Interviewer: What is the target?

Designer: A protein designated sortase, paired here with an 87-residue helical minibinder. All structures and outcomes come from computation rather than experiment.

Interviewer: The target sequence is: MTESGCLIRPLAPSDQIPVMDIFNYYVENGFAAYPERPFPYEFYERMLAGTQGYPTAALESPQDGVIGFGFIKPYHPMPAFRQTAEISYFIRAEYTRLGLGNQMLNYLIAEGARIGITNILAQICSLNEPSLKFHQTHGFQECGRFLGVGQKKQTRFDVVWMQRRIA

The starting binder is: METLDKIIRFFRERREAGRPPPMEREFFRYAFRELADAAYAAGDREALRALWRYRRRFGREVRETGRDAEDIFLEVLEDLAAELRRR

Computed backbone of the complex, before any changes:
């Protein structure tokens, strides 16, 4: 239960519509998501499968339903990287100034710790300044940067890797 | 449709019984979840999309009007049922 009355819970198959609407909004607007074109709703099942059973989160408003989602997934399938996960989450723009991002982050980190994750990575488009600032103020540090490797809407960007170790 | 009709009937009966205790907001959230789960299990993506639109309408009307949330909820579900029956 969150301060605003929002609930954080695992993603369900029935969350397909709001989750993909949120993701596709960021696909079409800005640099928070790398794709340029929206994905069909059927992609949701592939997204869930890609987490490989790792923790997921739906952020659910009492009145508006699912207004955010997130997950962690293996950084790499080889056993050498078993304790490292990559985190992703998105919250509808009209809800991003309410402390809900930190609550989603803390939920996913806590659930990751329960399955043995000690190292969380986020890869962030260099042009997504709000996300960079958010992660820096929430315990992440830049640990790498791939220069000019991405491009969206004819704009080239770096991929910034940020890291938070968890106990 | 079966889950939707049951929920609509339940709220109609509450209204007809006079002045029932106010419904906790979490019950509306739970009801929308049950509907979403049912639509998804049936493979009815059109119903699932419609449900999402009406869920958003519910939230908007509660915020923008002084009307009783239970009355809005019933109206929203009745309109959803009507839309789905027209298919």
């Amino acid at each position: 239960m969150t301060e605003s009355g929002c609930l954080i819970r695992p993603l369900a198959p029935s969350d397909q519509i709001p989750v993909m609407d949120i993701f596709n909004y960021y696909v079409e607007n800005g640099f928070a998501a790398y794709p340029e074109r929206p994905f069909p709703y059927e992609f949701y099942e592939r997204m869930l499968a890609g987490t490989q059973g790792y923790p997921t989160a739906a952020l659910e408003s009492p009145q508006d339903g699912v207004i955010g989602f997130g997950f962690i997934k293996p950084y790499h399938p080889m056993p050498a990287f078993r304790q490292t996960a990559e985190i992703s989450y998105f919250i509808r723009a009209e809800y991003t100034r309410l402390g809900l991002g930190n609550q989603m982050l803390n939920y996913l980190i806590a659930e990751g710790a329960r399955i043995g994750i000690t190292n969380i990575l986020a890869q962030i488009c260099s042009l997504n300044e709000p996300s960079l600032k958010f992660h820096q103020t929430h315990g992440f540090q830049e640990c790498g940067r791939f220069l000019g490797v991405g491009q969206k809407k004819q704009t080239r960007f770096d991929v910034v890797w940020m890291q938070r170790r968890i106990a | 449709m079966e889950t939707l009709d049951k929920i609509i009937r339940f709220f109609r009966e509450r209204r007809e019984a006079g002045r029932p205790p106010p419904m906790e907001r979490e019950f509306f959230r739970y009801a929308f979840r049950e509907l979403a789960d049912a639509a998804y299990a049936a493979g009815d993506r059109e119903a699932l999309r419609a449900l999402w639109r009406y869920r958003r309408r519910f939230g908007r009307e509660v915020r923008e009007t002084g009307r009783d949330a239970e009355d809005i909820f019933l109206e929203v579900l009745e309109d959803l049922a009507a839309e789905l029956r027209r298919r």

Where is the site?

Designer: The binder's second and third helices face target strand residues L7, R9 and E60, the stretch from P13 to D21, the turn around P62 and Q63, and helical Y41 and E42. Each variant mutates the binder and is compared with the template, the best design so far.

Interviewer: R29 rests against target E60, and R56 lies near the like-charged target R92. How would you describe the impact of R29K with R56K?

Designer: Negative, most likely. No reliable pose emerges. Both charges are kept, so arginine's shape may matter at one or both positions.

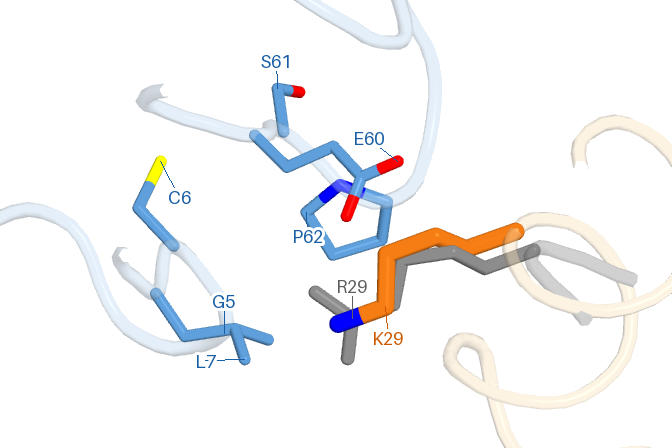
R29K near target L7, E60 and P62, with the old side chain gray, the new one orange and target residues blue. Dashes in these pictures mark polar contacts in a single prediction; a bond that most other predictions lack is treated as absent in the text.

Interviewer: A36 grazes target S14. Does A36R damage the interface?

Designer: Yes, binding likely suffers, and the placement becomes uncertain. A long, positive side chain may sit badly so near target R9.

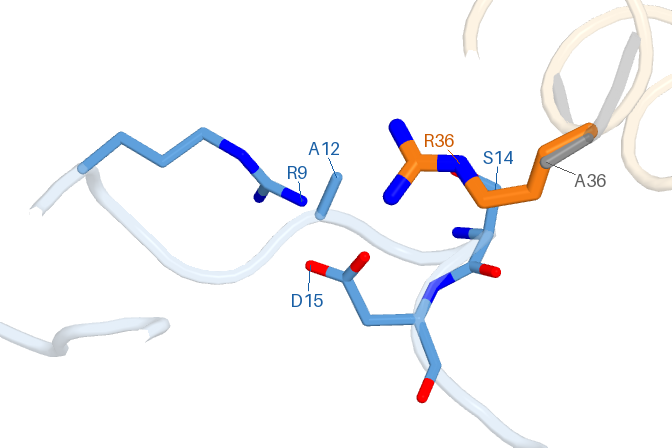
A36R overlaid on the template's pose, near target R9, S14 and D15.

Interviewer: G59, in the third helix, brushes target Q63 and D64. Where does G59N land relative to the template?

Designer: Below it, by prediction, with no dependable pose. There may be little room for a side chain.

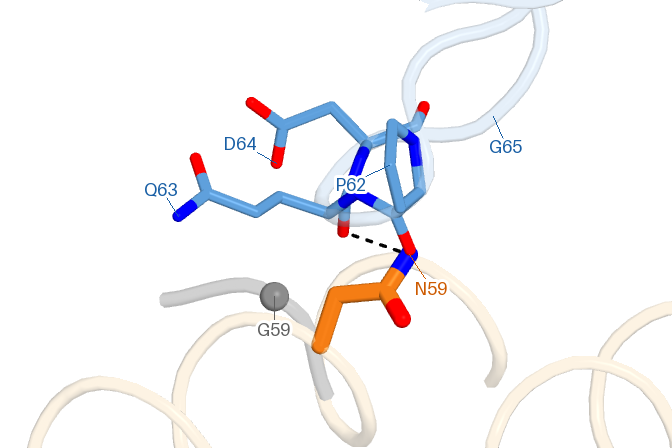
G59N beside target Q63 and D64.

Interviewer: R33 leans on target R9 despite their shared charge. I only want variants that improve binding. Does R33F qualify?

Designer: It doesn't; predicted binding goes down and the pose is unresolved. Removing a possible repulsion apparently doesn't make up for replacing arginine with a rigid ring.

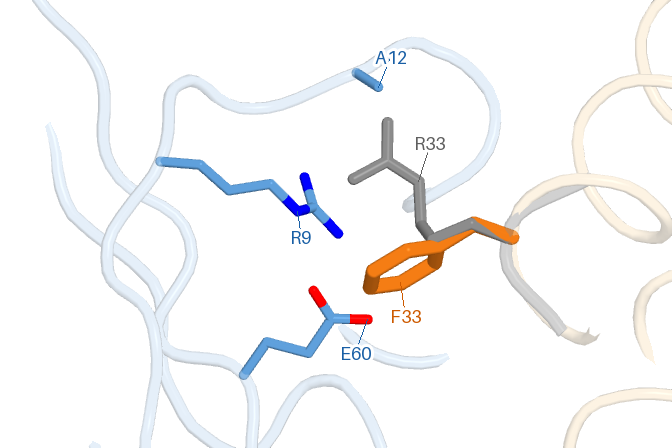
R33F overlaid on the template's pose, near target R9 and E60.

Interviewer: Back to R29, against target E60. What is the expected outcome of R29M?

Designer: Probably much improved binding, making this the template. Methionine packs against target L7, E60 and P62, and binder R33 gains a salt bridge to E60. A flexible, nonpolar chain seems to suit the leucine and proline better than a charged one.

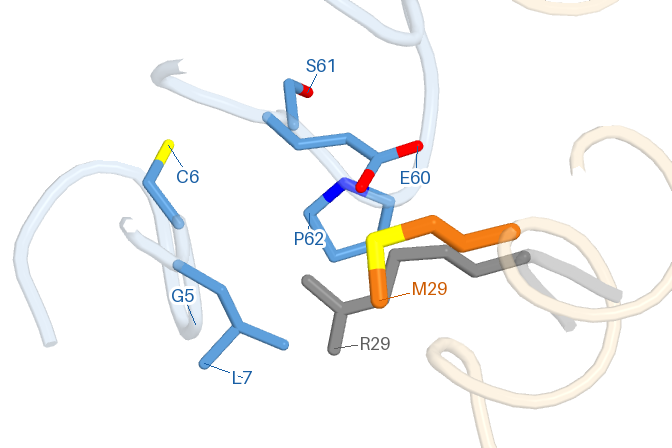
R29M among target L7, E60 and P62.

Interviewer: R33 now touches target R9 and pairs with E60, while A36 skims S14. Can R33W with A36N out-bind the template?

Designer: No, it is predicted to fall far short, without a credible pose. Tryptophan cannot form that salt bridge, though either mutation could be responsible.

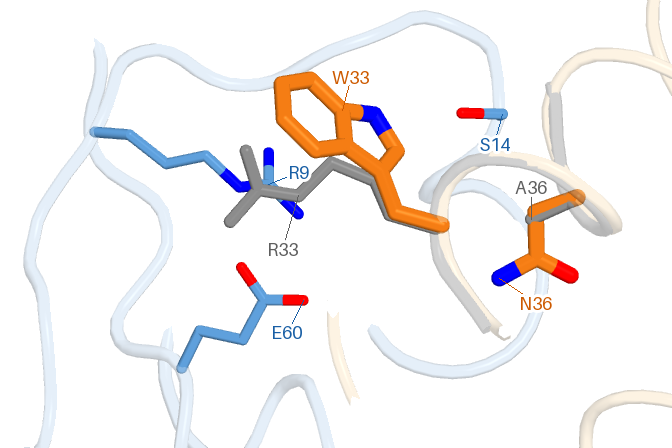
R33W and A36N overlaid on the template's pose, near target R9, S14 and E60.

Interviewer: A36 hardly reaches target S14, and R45, in the third helix, packs and pairs with E42. What impact do A36Q and R45K have together?

Designer: Positive, most likely, and both enter the template. Glutamine packs against target S14 and hydrogen-bonds to its backbone and side chain, and to D15. Lysine keeps the E42 salt bridge, and binder R56 gains one with D21. The neutral amide plausibly suits this polar loop, but neither mutation is isolated.

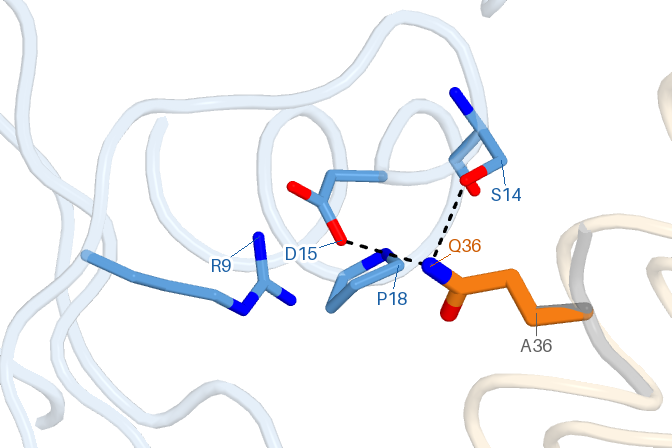
A36Q beside target S14 and D15.

Interviewer: R25, in the second helix, lightly touches target P62 and Q63. Does R25Q harm the interface?

Designer: No, binding likely holds, and the template stays. Glutamine settles against P62 without evident benefit, so the charge here seems dispensable.

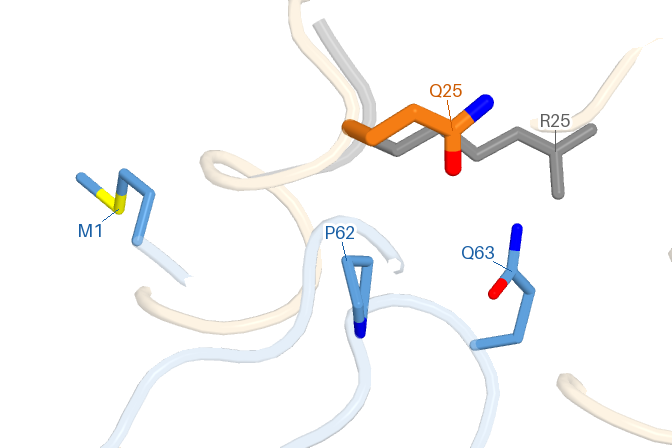
R25Q near target P62 and Q63.

Interviewer: Like R25, E26 makes only glancing contact, in its case with target L7 and P62. Where does R25L with E26V land?

Designer: Above the template in the predictions, so both are carried forward. Leucine packs against target Q63, while valine still only brushes L7 and P62. Less charge beside this partly nonpolar patch may help, though the credit can't be divided.

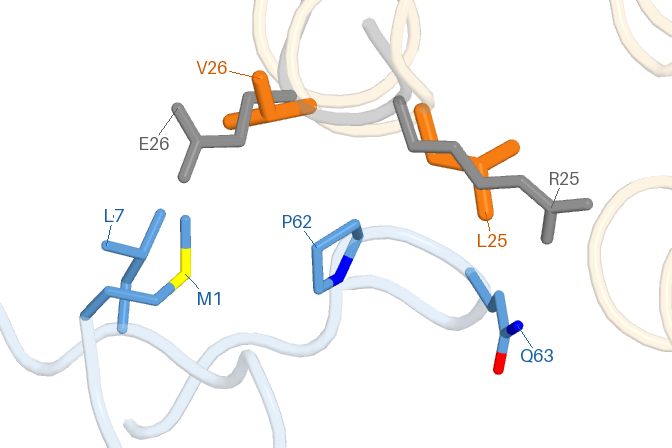
R25L and E26V near target L7, P62 and Q63.

Interviewer: R55 lies against target D64 and hydrogen-bonds to the backbone of S61, P62 and Q63. Does R55K qualify as an improvement?

Designer: It doesn't; modelled binding drops sharply. Lysine rests on target G65 and loses those hydrogen bonds, although binder V62 gains packing on Q63. Arginine's broad guanidinium group can probably reach several backbone oxygens at once, as a single amine cannot.

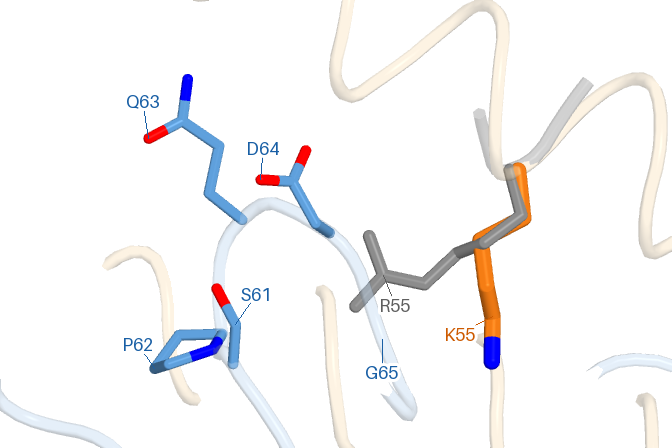
R55K beside the target turn from S61 to G65.

Interviewer: G59 still sits just off target Q63 and D64. What do you expect from G59E?

Designer: Probably greatly diminished binding, with no trustworthy pose. As with asparagine, crowding is plausible, and D64 may also repel the added negative charge.

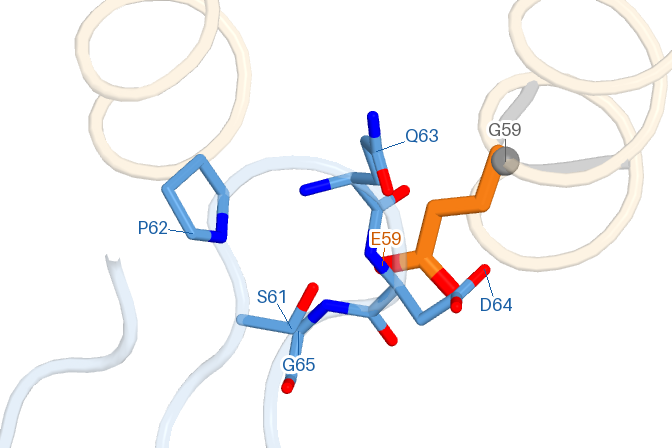
G59E overlaid on the template's pose, near target Q63 and D64.

Interviewer: Binder V62 makes faint contact with target Q63. Can V62R beat the template?

Designer: No, it ties in the predictions and isn't kept. Arginine packs against Q63, but that contact appears to add little.

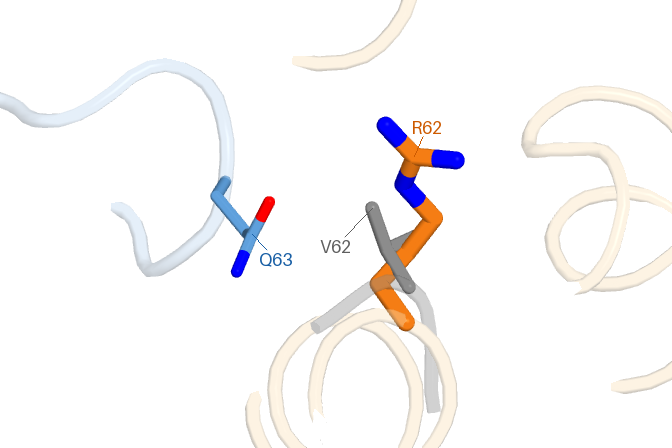
V62R beside target Q63.

Interviewer: M29 sits among target L7, E60 and P62, and Q36 bonds to S14 and D15. How would you describe reverting both, with M29R and Q36A?

Designer: Strongly negative, most likely. Arginine keeps L7 and E60 but loses P62, alanine gives up the hydrogen bonds, and binder R56 loses its bridge to D21. Any of these could contribute.

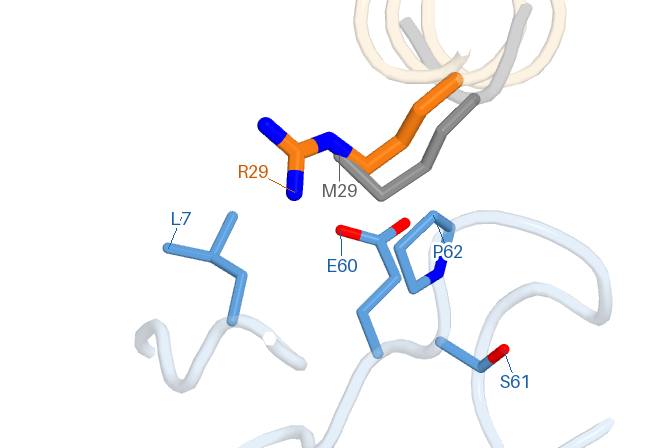
M29R near target L7, E60 and P62.

Interviewer: R33 packs against target R9 and E60, forming a salt bridge with the latter. Does R33G hurt the interface?

Designer: Yes, binding likely suffers. Glycine holds no lasting target contact, and new packing of binder V62 on Q63 doesn't compensate. Arginine's contacts seem to outweigh any repulsion from R9, and glycine may also loosen the helix.

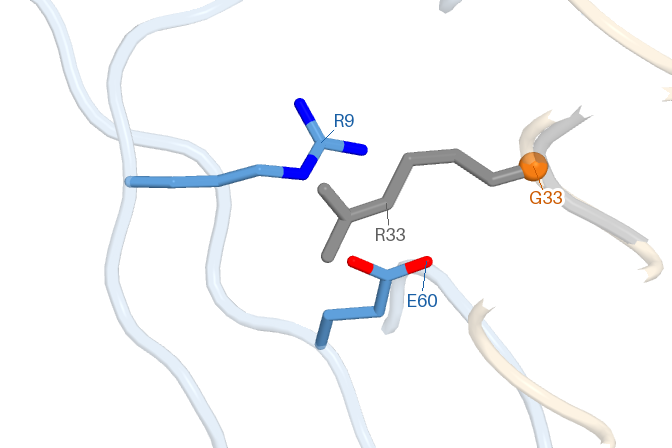
R33G near target R9 and E60.

Interviewer: D37 hydrogen-bonds to target S14, and R49 lies across I17 and Y41. Where does D37L with R49A land?

Designer: Far below the template, by prediction, with no settled pose. Leucine can't make that hydrogen bond and alanine probably can't span those residues, but their shares are unknown.

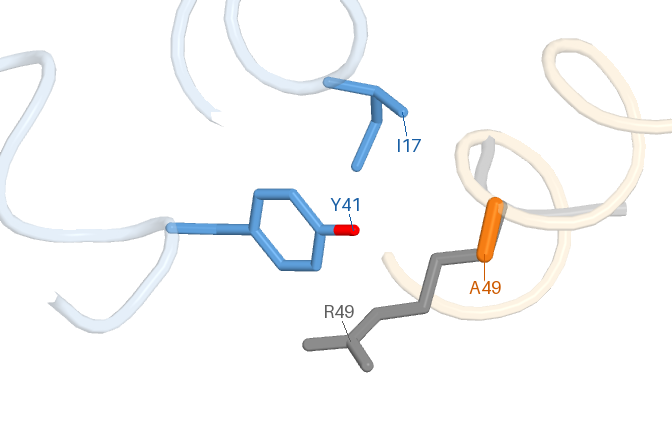
R49A overlaid on the template's pose, near target I17 and Y41.

Interviewer: L25 packs against target Q63, and R56 pairs with D21, close to R92. Does L25T with R56N count as a gain?

Designer: It doesn't; predicted binding goes down. Threonine only skims target P62, and asparagine keeps no stable contact. Lost packing, the lost salt bridge or both may explain it.

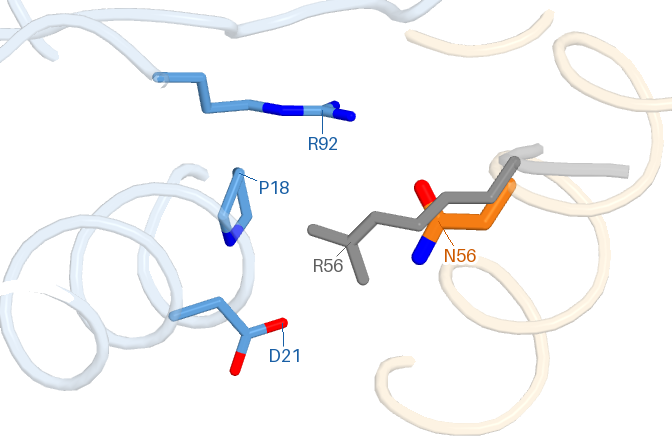
R56N near target P18, D21 and R92.

Interviewer: What is the expected outcome of M29R alone, replacing the methionine against target L7, E60 and P62?

Designer: Probably much weaker binding. Arginine touches L7 and even forms a salt bridge with E60, but loses P62. This reversion is costly even with Q36 in place, suggesting that nonpolar fit matters more here than charge pairing.

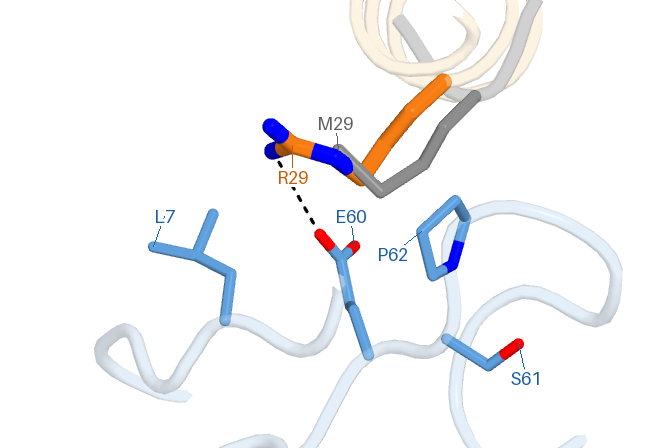
M29R beside target L7, E60 and P62.

Interviewer: W52 covers target I17, P18, G65 and V66, while G59 borders Q63 and D64. Can W52G with G59N out-bind the template?

Designer: No, it is predicted to fall well short, and no convincing pose remains. Removing the large ring presumably uncovers a hydrophobic patch, but G59N was unfavorable alone in the starting design, so W52G can't take all the blame.

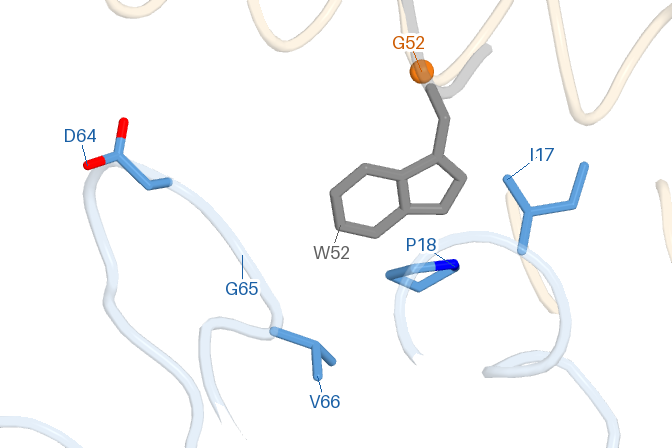
W52G near target I17, P18, G65 and V66.

Interviewer: Which design is best overall?

Designer: The one carrying R25L, E26V, R29M, A36Q and R45K. It has a confidently modelled interface and is predicted to bind far better than the start.

Its sequence is: METLDKIIRFFRERREAGRPPPMELVFFMYAFRELQDAAYAAGDKEALRALWRYRRRFGREVRETGRDAEDIFLEVLEDLAAELRRR

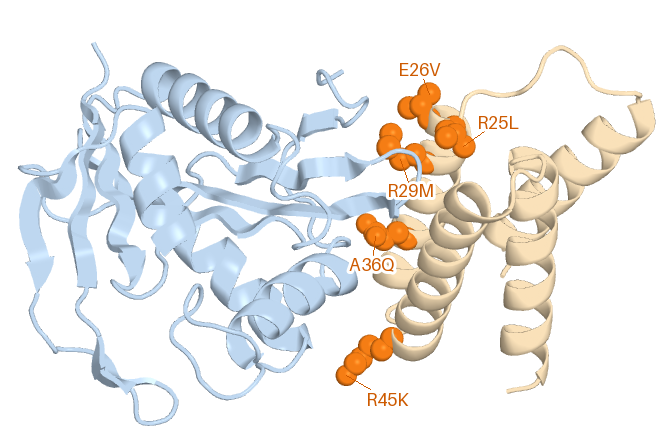
The final complex, with the target pale blue, the binder pale orange and side chains that differ from the start as orange spheres.

Interviewer: What does this target want from a binder?

Designer: The predictions most clearly favor methionine at binder position 29, against target L7 and P62, and arginine at 55, bonding to the backbone from S61 to Q63. They also favor arginine at 33, paired with E60, and glycine at 59.

Other preferences rest on combined mutations or modelled contacts alone. Binder W52, L48 and R49 cover the patch around target I17, with Y40 against P13 and S14. Binder Q36 and D37 supply hydrogen bonds around S14, and L25 and V26 put nonpolar groups near the turn. Binder K45, R56 and R63 pair with target E42, D21 and D64, respectively.

The predictions argue against arginine at 29 or 36, lysine at 55, an aromatic ring or glycine at 33, and asparagine or glutamate at 59.